A nanobody against a helical and loop surface of E. coli dGTP triphosphohydrolase

The target was deoxyguanosinetriphosphate triphosphohydrolase from Escherichia coli, an enzyme that splits dGTP into deoxyguanosine and triphosphate. The chain studied may be one domain of it.

Target sequence: MFSHPDVEQLELQGYRVISGLLEIYRPLLSLSLSDFTELVEKERVKRFPIESRLFHKLSTRHRLAYVEAVSKLPSDSPEFPLWEYYYRCRLLQDYISGMTDLYAWDEYRRLMAVEQ

The binder was a nanobody, a single antibody domain that reaches its target mainly through three loops, CDR1, CDR2 and CDR3. Both chains are numbered sequentially as shown, not by an antibody scheme.

Starting binder: DVQLVESGGGLVQAGGSLRVSCAASGRILGNRNMGWFRQAPGKEREFVAAIGRGSGSTYYADSVKGRFTISRDSAKNTVYLQMNSLKPEDTAVYYCAAALYFDRSTYSLLSTYDYWGQGTQVTVSS

The two are predicted to dock like this:
């Protein structure tokens, strides 16, 4: 049976992975609205090689969800840039969170196998 | 790539009507804000009309108000410019353009538009 400190260590490691991944993917958030939209539309932009590689790592499912959400926004509204950025953040958060859960689950299973 | 293709230009008598269309293709993010501009020989390209994607608000240059109507068919990803009561001074190449974002202060600016078509000639005979 795991002690309370072992569970807390697993949760702390999960937090560090999430934080580290957010830092790695930050360049996608730093692109202007027009530059990020060009990347979404062309999927690879030679001017942004790092951002293009990061964008390709996002799953097709999460990228399509972003496109669908943004395509419904009124782009002649003053609120459009803010809502686009919200969905851009959601894209990264949802993708990274999914990876982190799988990684943390693998570590948890390994710890459980030790007790058996 | 995104492509904008105009069609429907031609020769028409003064007082007549003509409808030009602009079809967008490629991986464009949503149905963008769309505009029509025109350029007569020896003149600068000028704003004609625009339609917003979200609200559907329409905007017109003073010289065409009441005569031209911009509309959108979202199912076909196509924008139309219905031109009635045509005058010889409406003779120009008409360009379709797309803007990711515009507002009430920027819809008529050339720099606002990211994608442009190749144009369609409209000639109005006297």

The site on the target combined two helical stretches, L33 to K42 and V67 to K72, with the loop L73 to P78 and the adjoining F80 and P81. Its greasy parts were L33, V40, V67, V70, F80 and P81. Around them lay acidic E38, E41 and D76, basic K42 and K72, and a polar loop centred on S75. In the starting model, CDR1 lay along E41 and V67, CDR2 met S71, L73 and D76, and CDR3 covered L33, T37, F80 and P81.

Every structure and ranking below was computed, not measured, and any of them may be mistaken. Each round tested swaps on the best-ranked design so far, called the reference.

Round 1. The swaps were L to R at position 29 and G to A at position 30, neighbours in CDR1. In the reference, the binder's L29 lay against the target's T37, E41 and V67, and its backbone hydrogen-bonded to E41. G30 only grazed S71. With L to R at 29 and G to A at 30, the binder likely ranked below the reference. The model found no dependable placement for the variant, so its new contacts cannot be read. One plausible reason is that arginine, long and charged, was a poor replacement for leucine beside V67, though the pair was never separated.

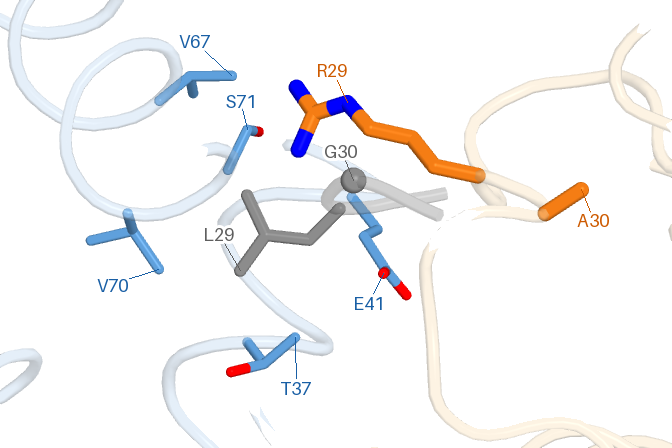
L to R at 29 and G to A at 30 laid onto the earlier design's pose, with the old side chains in gray, the new in orange and target residues T37, E41, V67, V70 and S71 in blue. The close-ups each come from a single predicted structure, whose polar contacts are dashed; the text goes by what most predictions agree on, which may be fewer bonds.

Round 2. The swaps were I to V at position 28 and L to I at position 29, both in CDR1. I28 grazed the target's E41, while L29 held the contacts described in round 1. Here is the call for I to V at 28 with L to I at 29: predicted binding was down. Again no reliable pose emerged. All the residues involved are greasy, so polarity does not account for the drop. A slight change of side-chain shape may have mattered, but the contacts do not show it.

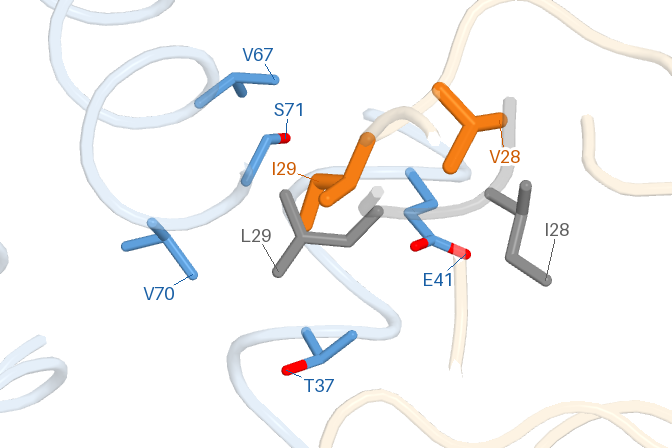
I to V at 28 and L to I at 29, shown with target residues T37, E41, V67, V70 and S71.

Round 3. The swaps were R to N at position 53 in CDR2 and R to P at position 104 in CDR3. The side chain of R53 hydrogen-bonded to the backbone of the target's S71 and L73, and R104 had no steady contact. Engagement of the target by the variant with N53 and P104 was predicted to intensify. The backbone of N53 now bonded to the backbones of S75 and D76, and its side chain bonded to S75. L29 also gained contact with V40. Asparagine, shorter than arginine and uncharged but polar, probably suited the S75 loop. P104 still touched nothing steadily, yet its share in the gain was not isolated. Both swaps passed into the reference.

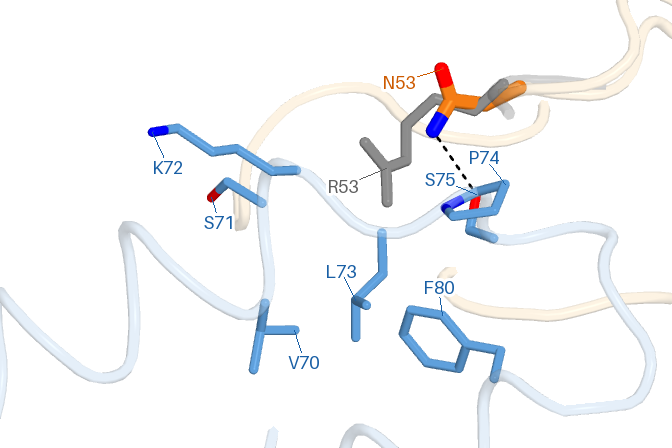
R to N at 53, shown with target residues V70, S71, K72, L73, P74, S75 and F80.

Round 4. The swaps were L to R at position 29 in CDR1 and G to S at position 52 in CDR2. L29 now lay against T37, V40, E41 and V67, with its backbone bond to E41 intact, and G52 grazed D76. Comment attached to L to R at 29 with G to S at 52: it seems to hurt predicted binding, and badly. The model could not settle the variant on the target. A charged side chain beside V40 and V67 is a likely cause, but the added serine side chain at 52 may have contributed.

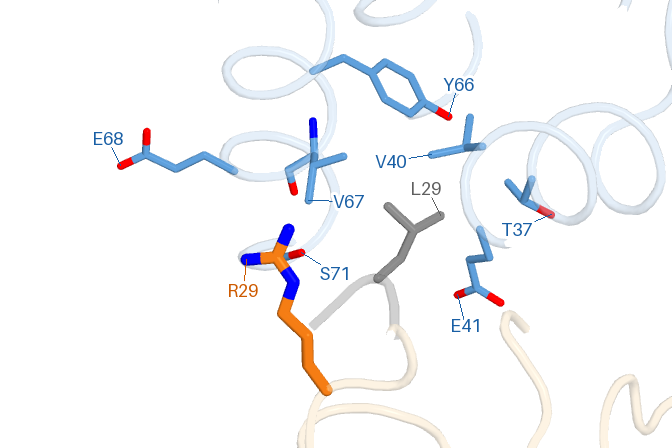
L to R at 29 laid onto the earlier design's pose, shown with target residues T37, V40, E41, Y66, V67, E68 and S71.

Round 5. The swaps were L to F at position 29 in CDR1 and N to L at position 53 in CDR2. L29 held T37, V40, E41 and V67 as before, and N53 held S75 and D76 through the bonds gained in round 3. With L to F at 29 and N to L at 53, the binder likely ranked below the reference. F29 sat well enough, touching V40, E41, Y66, V67 and V70 and keeping the backbone bond to E41, though it left T37. L53 kept its backbone bond to S75 but lost the one to D76 and the side-chain bond to S75. Leucine's side chain cannot hydrogen-bond, which may explain the drop, although F29 was not tested alone.

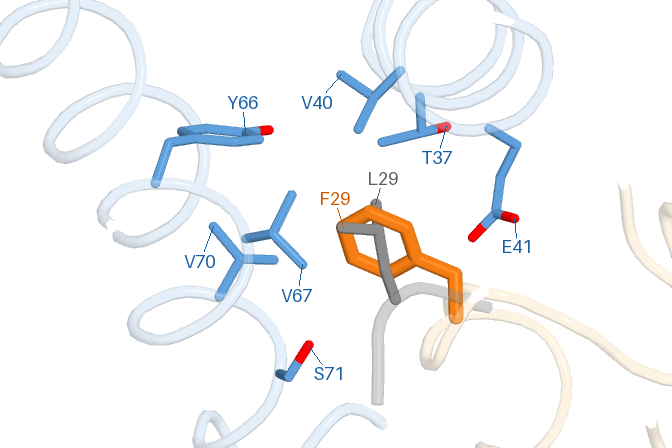
L to F at 29, shown with target residues T37, V40, E41, Y66, V67, V70 and S71.

Round 6. The swaps were L to P at position 29 in CDR1 and Y to G at position 101 in CDR3. L29 made the same contacts as in round 5, and Y101 covered the target's F80 and P81. Here is the call for L to P at 29 with Y to G at 101: predicted binding was sharply down. No trustworthy pose was found. The pair probably removed too much greasy surface, since glycine has no side chain with which to cover F80 and P81 and proline is smaller than leucine.

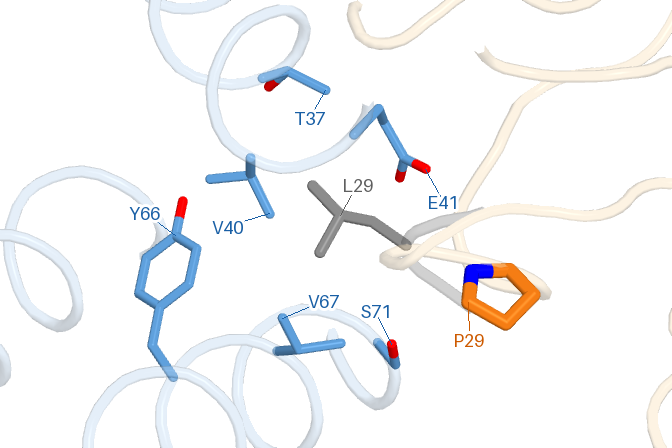
L to P at 29, shown with target residues T37, V40, E41, Y66, V67 and S71.

Round 7. The swaps were L to Y at position 100 and Y to F at position 101, side by side in CDR3. L100 lay against L33, T37 and F80, with a backbone bond to S75, and Y101 covered F80 and P81. Engagement of the target by the variant with Y100 and F101 was predicted to intensify. Y100 turned to S34, T37, E38 and E41, while F101 covered L33, F80 and P81. F102 gained a backbone-to-backbone bond with S75, and D103 met P78. In exchange, L29 left T37, G30 lost a backbone bond to S71, and N33 no longer lay against S75. The likely logic is a matching of polarity: tyrosine, with its hydroxyl, faced the more polar helix, and wholly greasy phenylalanine faced the greasy patch. Both swaps passed into the reference.

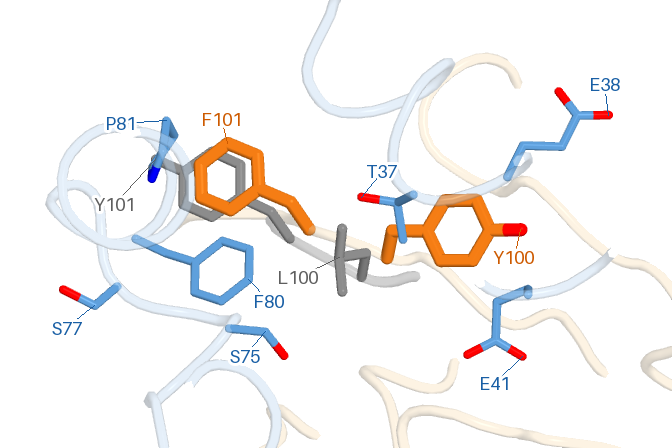
L to Y at 100 and Y to F at 101, shown with target residues T37, E38, E41, S75, S77, F80 and P81.

Round 8. The swaps were R to K at position 27 in CDR1 and F to L at position 102 in CDR3. R27 grazed E41, and F102 bonded backbone to backbone with S75 and lay against D76. Comment attached to R to K at 27 with F to L at 102: it seems to hurt predicted binding. K27 formed a salt bridge with the target's E43, and L102 kept both contacts of F102. Elsewhere, however, L29 left E41, Y100 left E38 and D103 left P78. The new salt bridge evidently did not make up for the rest, and the contacts do not show which swap was responsible.

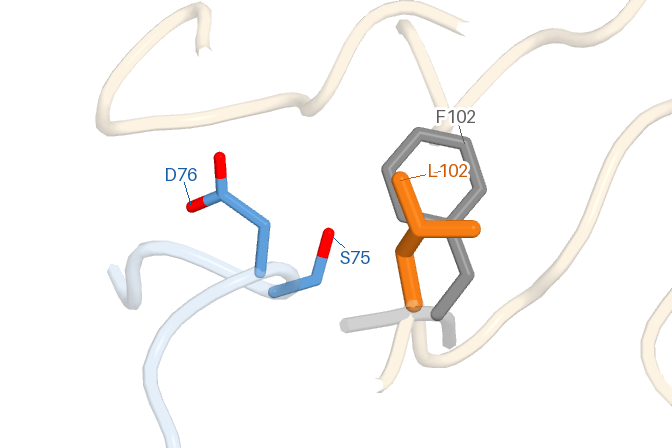
F to L at 102, shown with target residues S75 and D76.

Round 9. The swaps were L to R at position 29 and N to G at position 33, both in CDR1. L29 lay against V40 and E41 and kept its backbone bond to E41. The side chain of N33 hydrogen-bonded to S75, including its backbone, and lay against D76. With L to R at 29 and N to G at 33, the binder likely ranked far below the reference. No usable pose came out. Glycine has no side chain to replace the bonds to S75, a probable part of the loss, but R29 came with it.

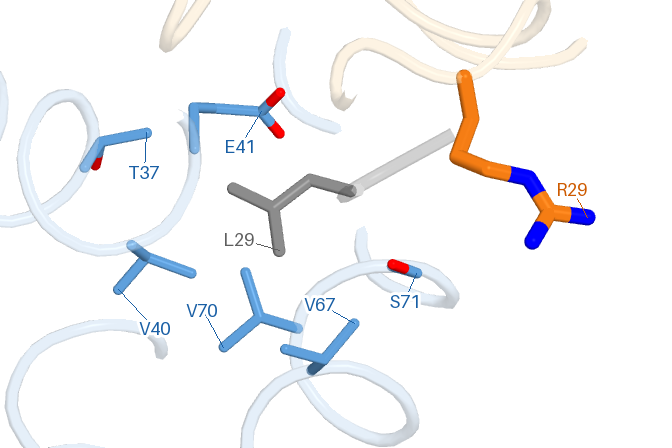
L to R at 29 laid onto the earlier design's pose, shown with target residues T37, V40, E41, V67, V70 and S71.

Round 10. The swaps were G to S at position 30 in CDR1 and S to R at position 57 in CDR2. G30 had no steady contact, and S57 grazed D76. Here is the call for G to S at 30 with S to R at 57: predicted binding was flat. S30 still found no partner, and R57 still only grazed D76, despite their opposite charges. L29 and Y100 both lost touch with E41. Both positions probably lay too far out of the contact to matter much. The reference stayed as it was.

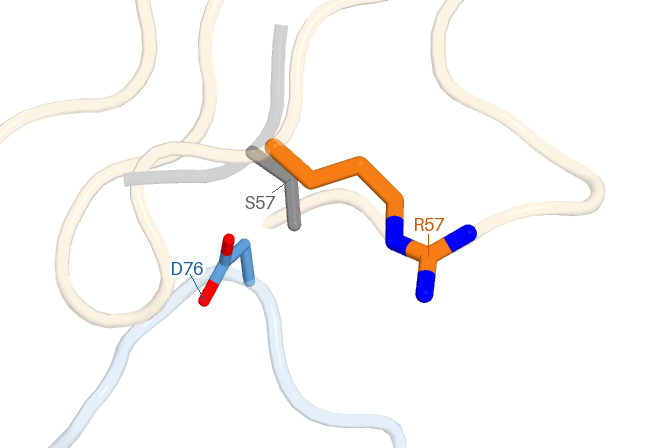
S to R at 57, shown with target residue D76.

Round 11. The swaps were R to Y at position 32 in CDR1 and N to W at position 53 in CDR2. R32 had no steady contact, and N53 held S75 and D76 through its backbone and S75 through its side chain. Engagement of the target by the variant with Y32 and W53 was predicted to intensify. Y32 hydrogen-bonded to E41 and lay against it. W53 gave up the bonds of N53 and covered K72 and P74 instead. V2 reached E41, I28 reached V40 and L29 regained T37, while Y100 left E41 and D103 left P78. The broad aromatic surface of tryptophan probably repaid the lost bonds, though Y32 may deserve part of the gain. Both swaps passed into the reference.

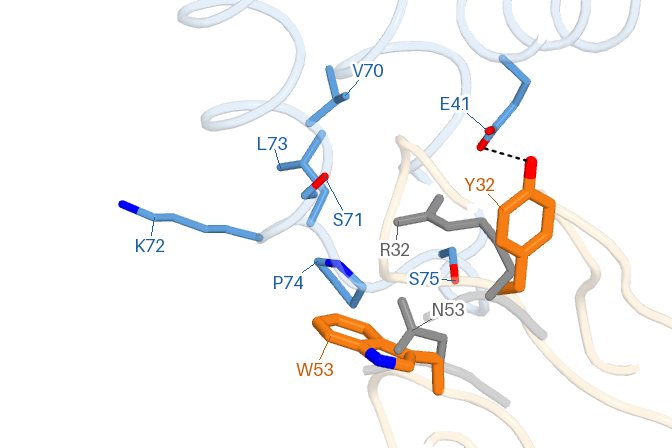
N to W at 53 and R to Y at 32, shown with target residues E41, V70, S71, K72, L73, P74 and S75.

Round 12. The swaps were I to N at position 28 in CDR1 and F to T at position 102 in CDR3. I28 now lay against V40, E41 and V67, with a backbone bond to E41, and F102 held S75 and D76 as in round 8. Comment attached to I to N at 28 with F to T at 102: it seems to hurt predicted binding severely. The variant had no settled pose. Polar asparagine was probably a poor match for V40 and V67, but T102 may also have done harm.

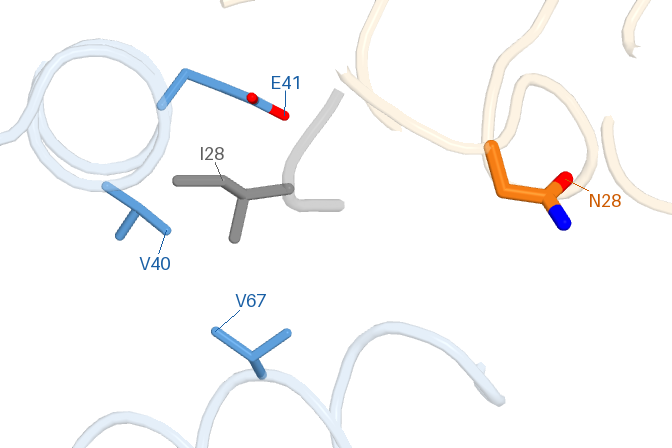
I to N at 28 laid onto the earlier design's pose, shown with target residues V40, E41 and V67.

Round 13. The swaps were R to H at position 27 in CDR1 and W to K at position 53 in CDR2. R27 grazed E41, and W53 covered K72 and P74. With R to H at 27 and W to K at 53, the binder likely ranked far below the reference. The model gave no firm placement. Lysine lacks the aromatic surface of tryptophan and would bring a second positive charge near K72, a plausible cause that the pairing leaves unproven.

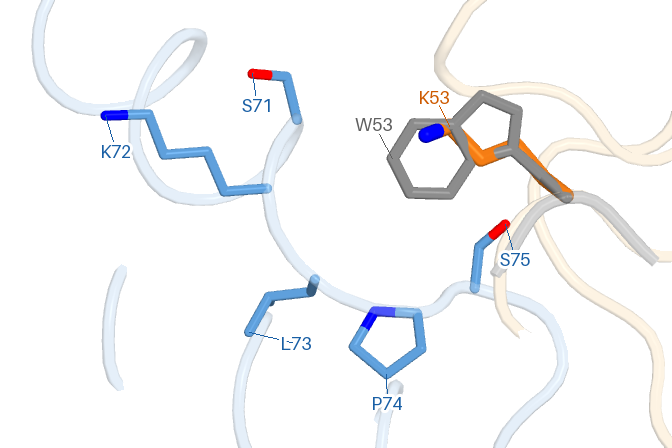
W to K at 53, shown with target residues S71, K72, L73, P74 and S75.

Round 14. The swaps were N to P at position 33 in CDR1 and W to R at position 53 in CDR2. The side chain of N33 bonded to S75 and its backbone and lay against S75 and D76, while W53 covered K72 and P74. Here is the call for N to P at 33 with W to R at 53: predicted binding was steeply down. No clear pose remained. Proline's side chain cannot hydrogen-bond, so the hold on S75 was probably lost, with R53 as a possible second cause.

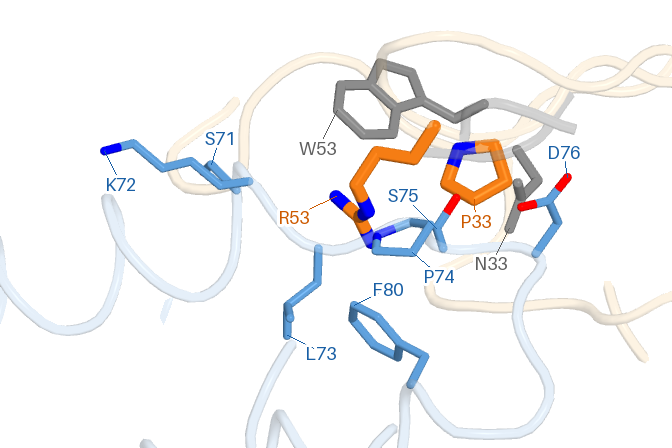
W to R at 53 and N to P at 33, shown with target residues S71, K72, L73, P74, S75, D76 and F80.

Round 15. The swaps were W to R at position 53 in CDR2 and F to T at position 102 in CDR3. W53 covered K72 and P74, and F102 held S75 and D76. Engagement of the target by the variant with R53 and T102 was predicted to wane greatly. Its position on the target was left unresolved. Both swaps removed an aromatic ring, a likely common cause. The starting binder had also carried R53, with a readable pose, so arginine there was not ruinous in every setting.

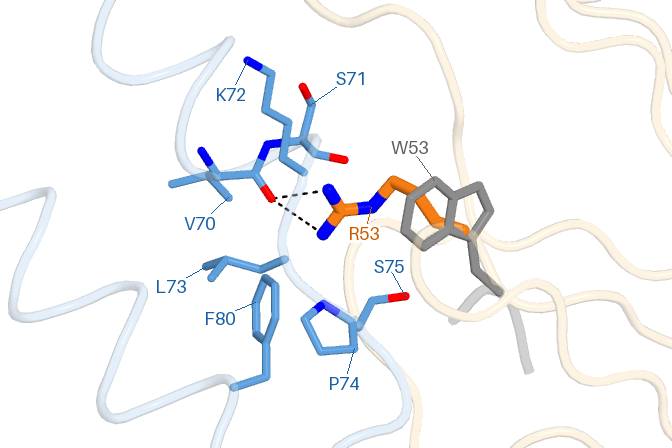
W to R at 53, shown with target residues V70, S71, K72, L73, P74, S75 and F80.

Round 16. The swaps were L to W at position 29 in CDR1 and F to Q at position 102 in CDR3. L29 lay against T37, V40, E41 and V67, with its backbone bond to E41, and F102 held S75 and D76. Comment attached to L to W at 29 with F to Q at 102: it seems to hurt predicted binding badly. The variant could not be placed with confidence. Tryptophan may simply have been too large for the space leucine filled, but Q102, polar and without a ring, is an equally open suspect.

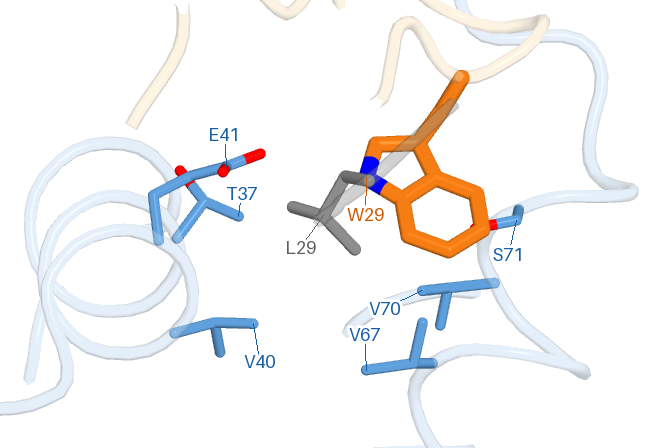
L to W at 29 laid onto the earlier design's pose, shown with target residues T37, V40, E41, V67, V70 and S71.

The best-ranked design overall was the reference set in round 11. It differed from the starting binder by Y32, W53, Y100, F101 and P104, and was predicted to bind far better, with moderate confidence in its interface.

Final binder: DVQLVESGGGLVQAGGSLRVSCAASGRILGNYNMGWFRQAPGKEREFVAAIGWGSGSTYYADSVKGRFTISRDSAKNTVYLQMNSLKPEDTAVYYCAAAYFFDPSTYSLLSTYDYWGQGTQVTVSS

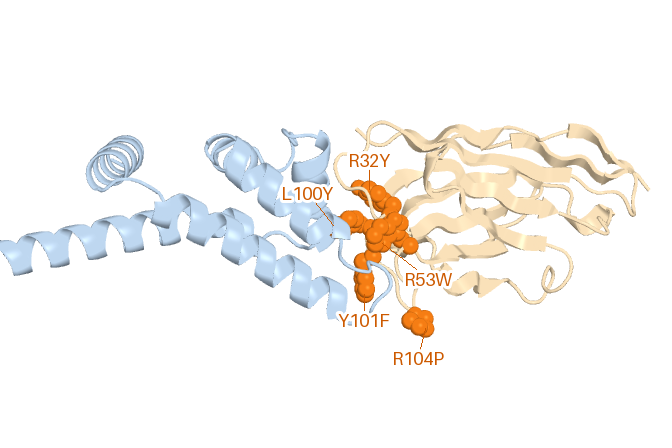
The whole final complex, with the target in pale blue, the binder in pale orange and the side chains that differ from the start as orange spheres.

What this target wants, as far as the predictions go, is a greasy CDR1 edge, an exact polar grip on the S75 loop, and aromatic rings on either side. At position 29 they favored leucine against T37, V40, E41 and V67: arginine, isoleucine, phenylalanine, proline and tryptophan all ranked lower, though always with a partner swap. Isoleucine at 28 was likewise favored over valine and asparagine. At 33, asparagine bonded to S75, and the pairs that replaced it with glycine or proline fell far. Tyrosine at 32 gave E41 a hydrogen-bonding partner.

At 53, asparagine improved on arginine and tryptophan on asparagine, each alongside another swap, so a broad ring over K72 and P74 looks best. Leucine, lysine and a return to arginine are better avoided there. In CDR3, the favored pattern was tyrosine at 100 near T37, phenylalanine at 101 over L33, P78, F80 and P81, and phenylalanine at 102 beside S75 and D76. Leucine, threonine and glutamine at 102 all appeared in pairs that ranked lower. G54 and S55, which hold D76, were never varied and are sensibly left alone. Positions 30 and 57 offered little to gain, and a new salt bridge from 27 to E43 did not rescue its pair. The predictions favor keeping the greasy and S75 contacts intact before adding charge at the rim.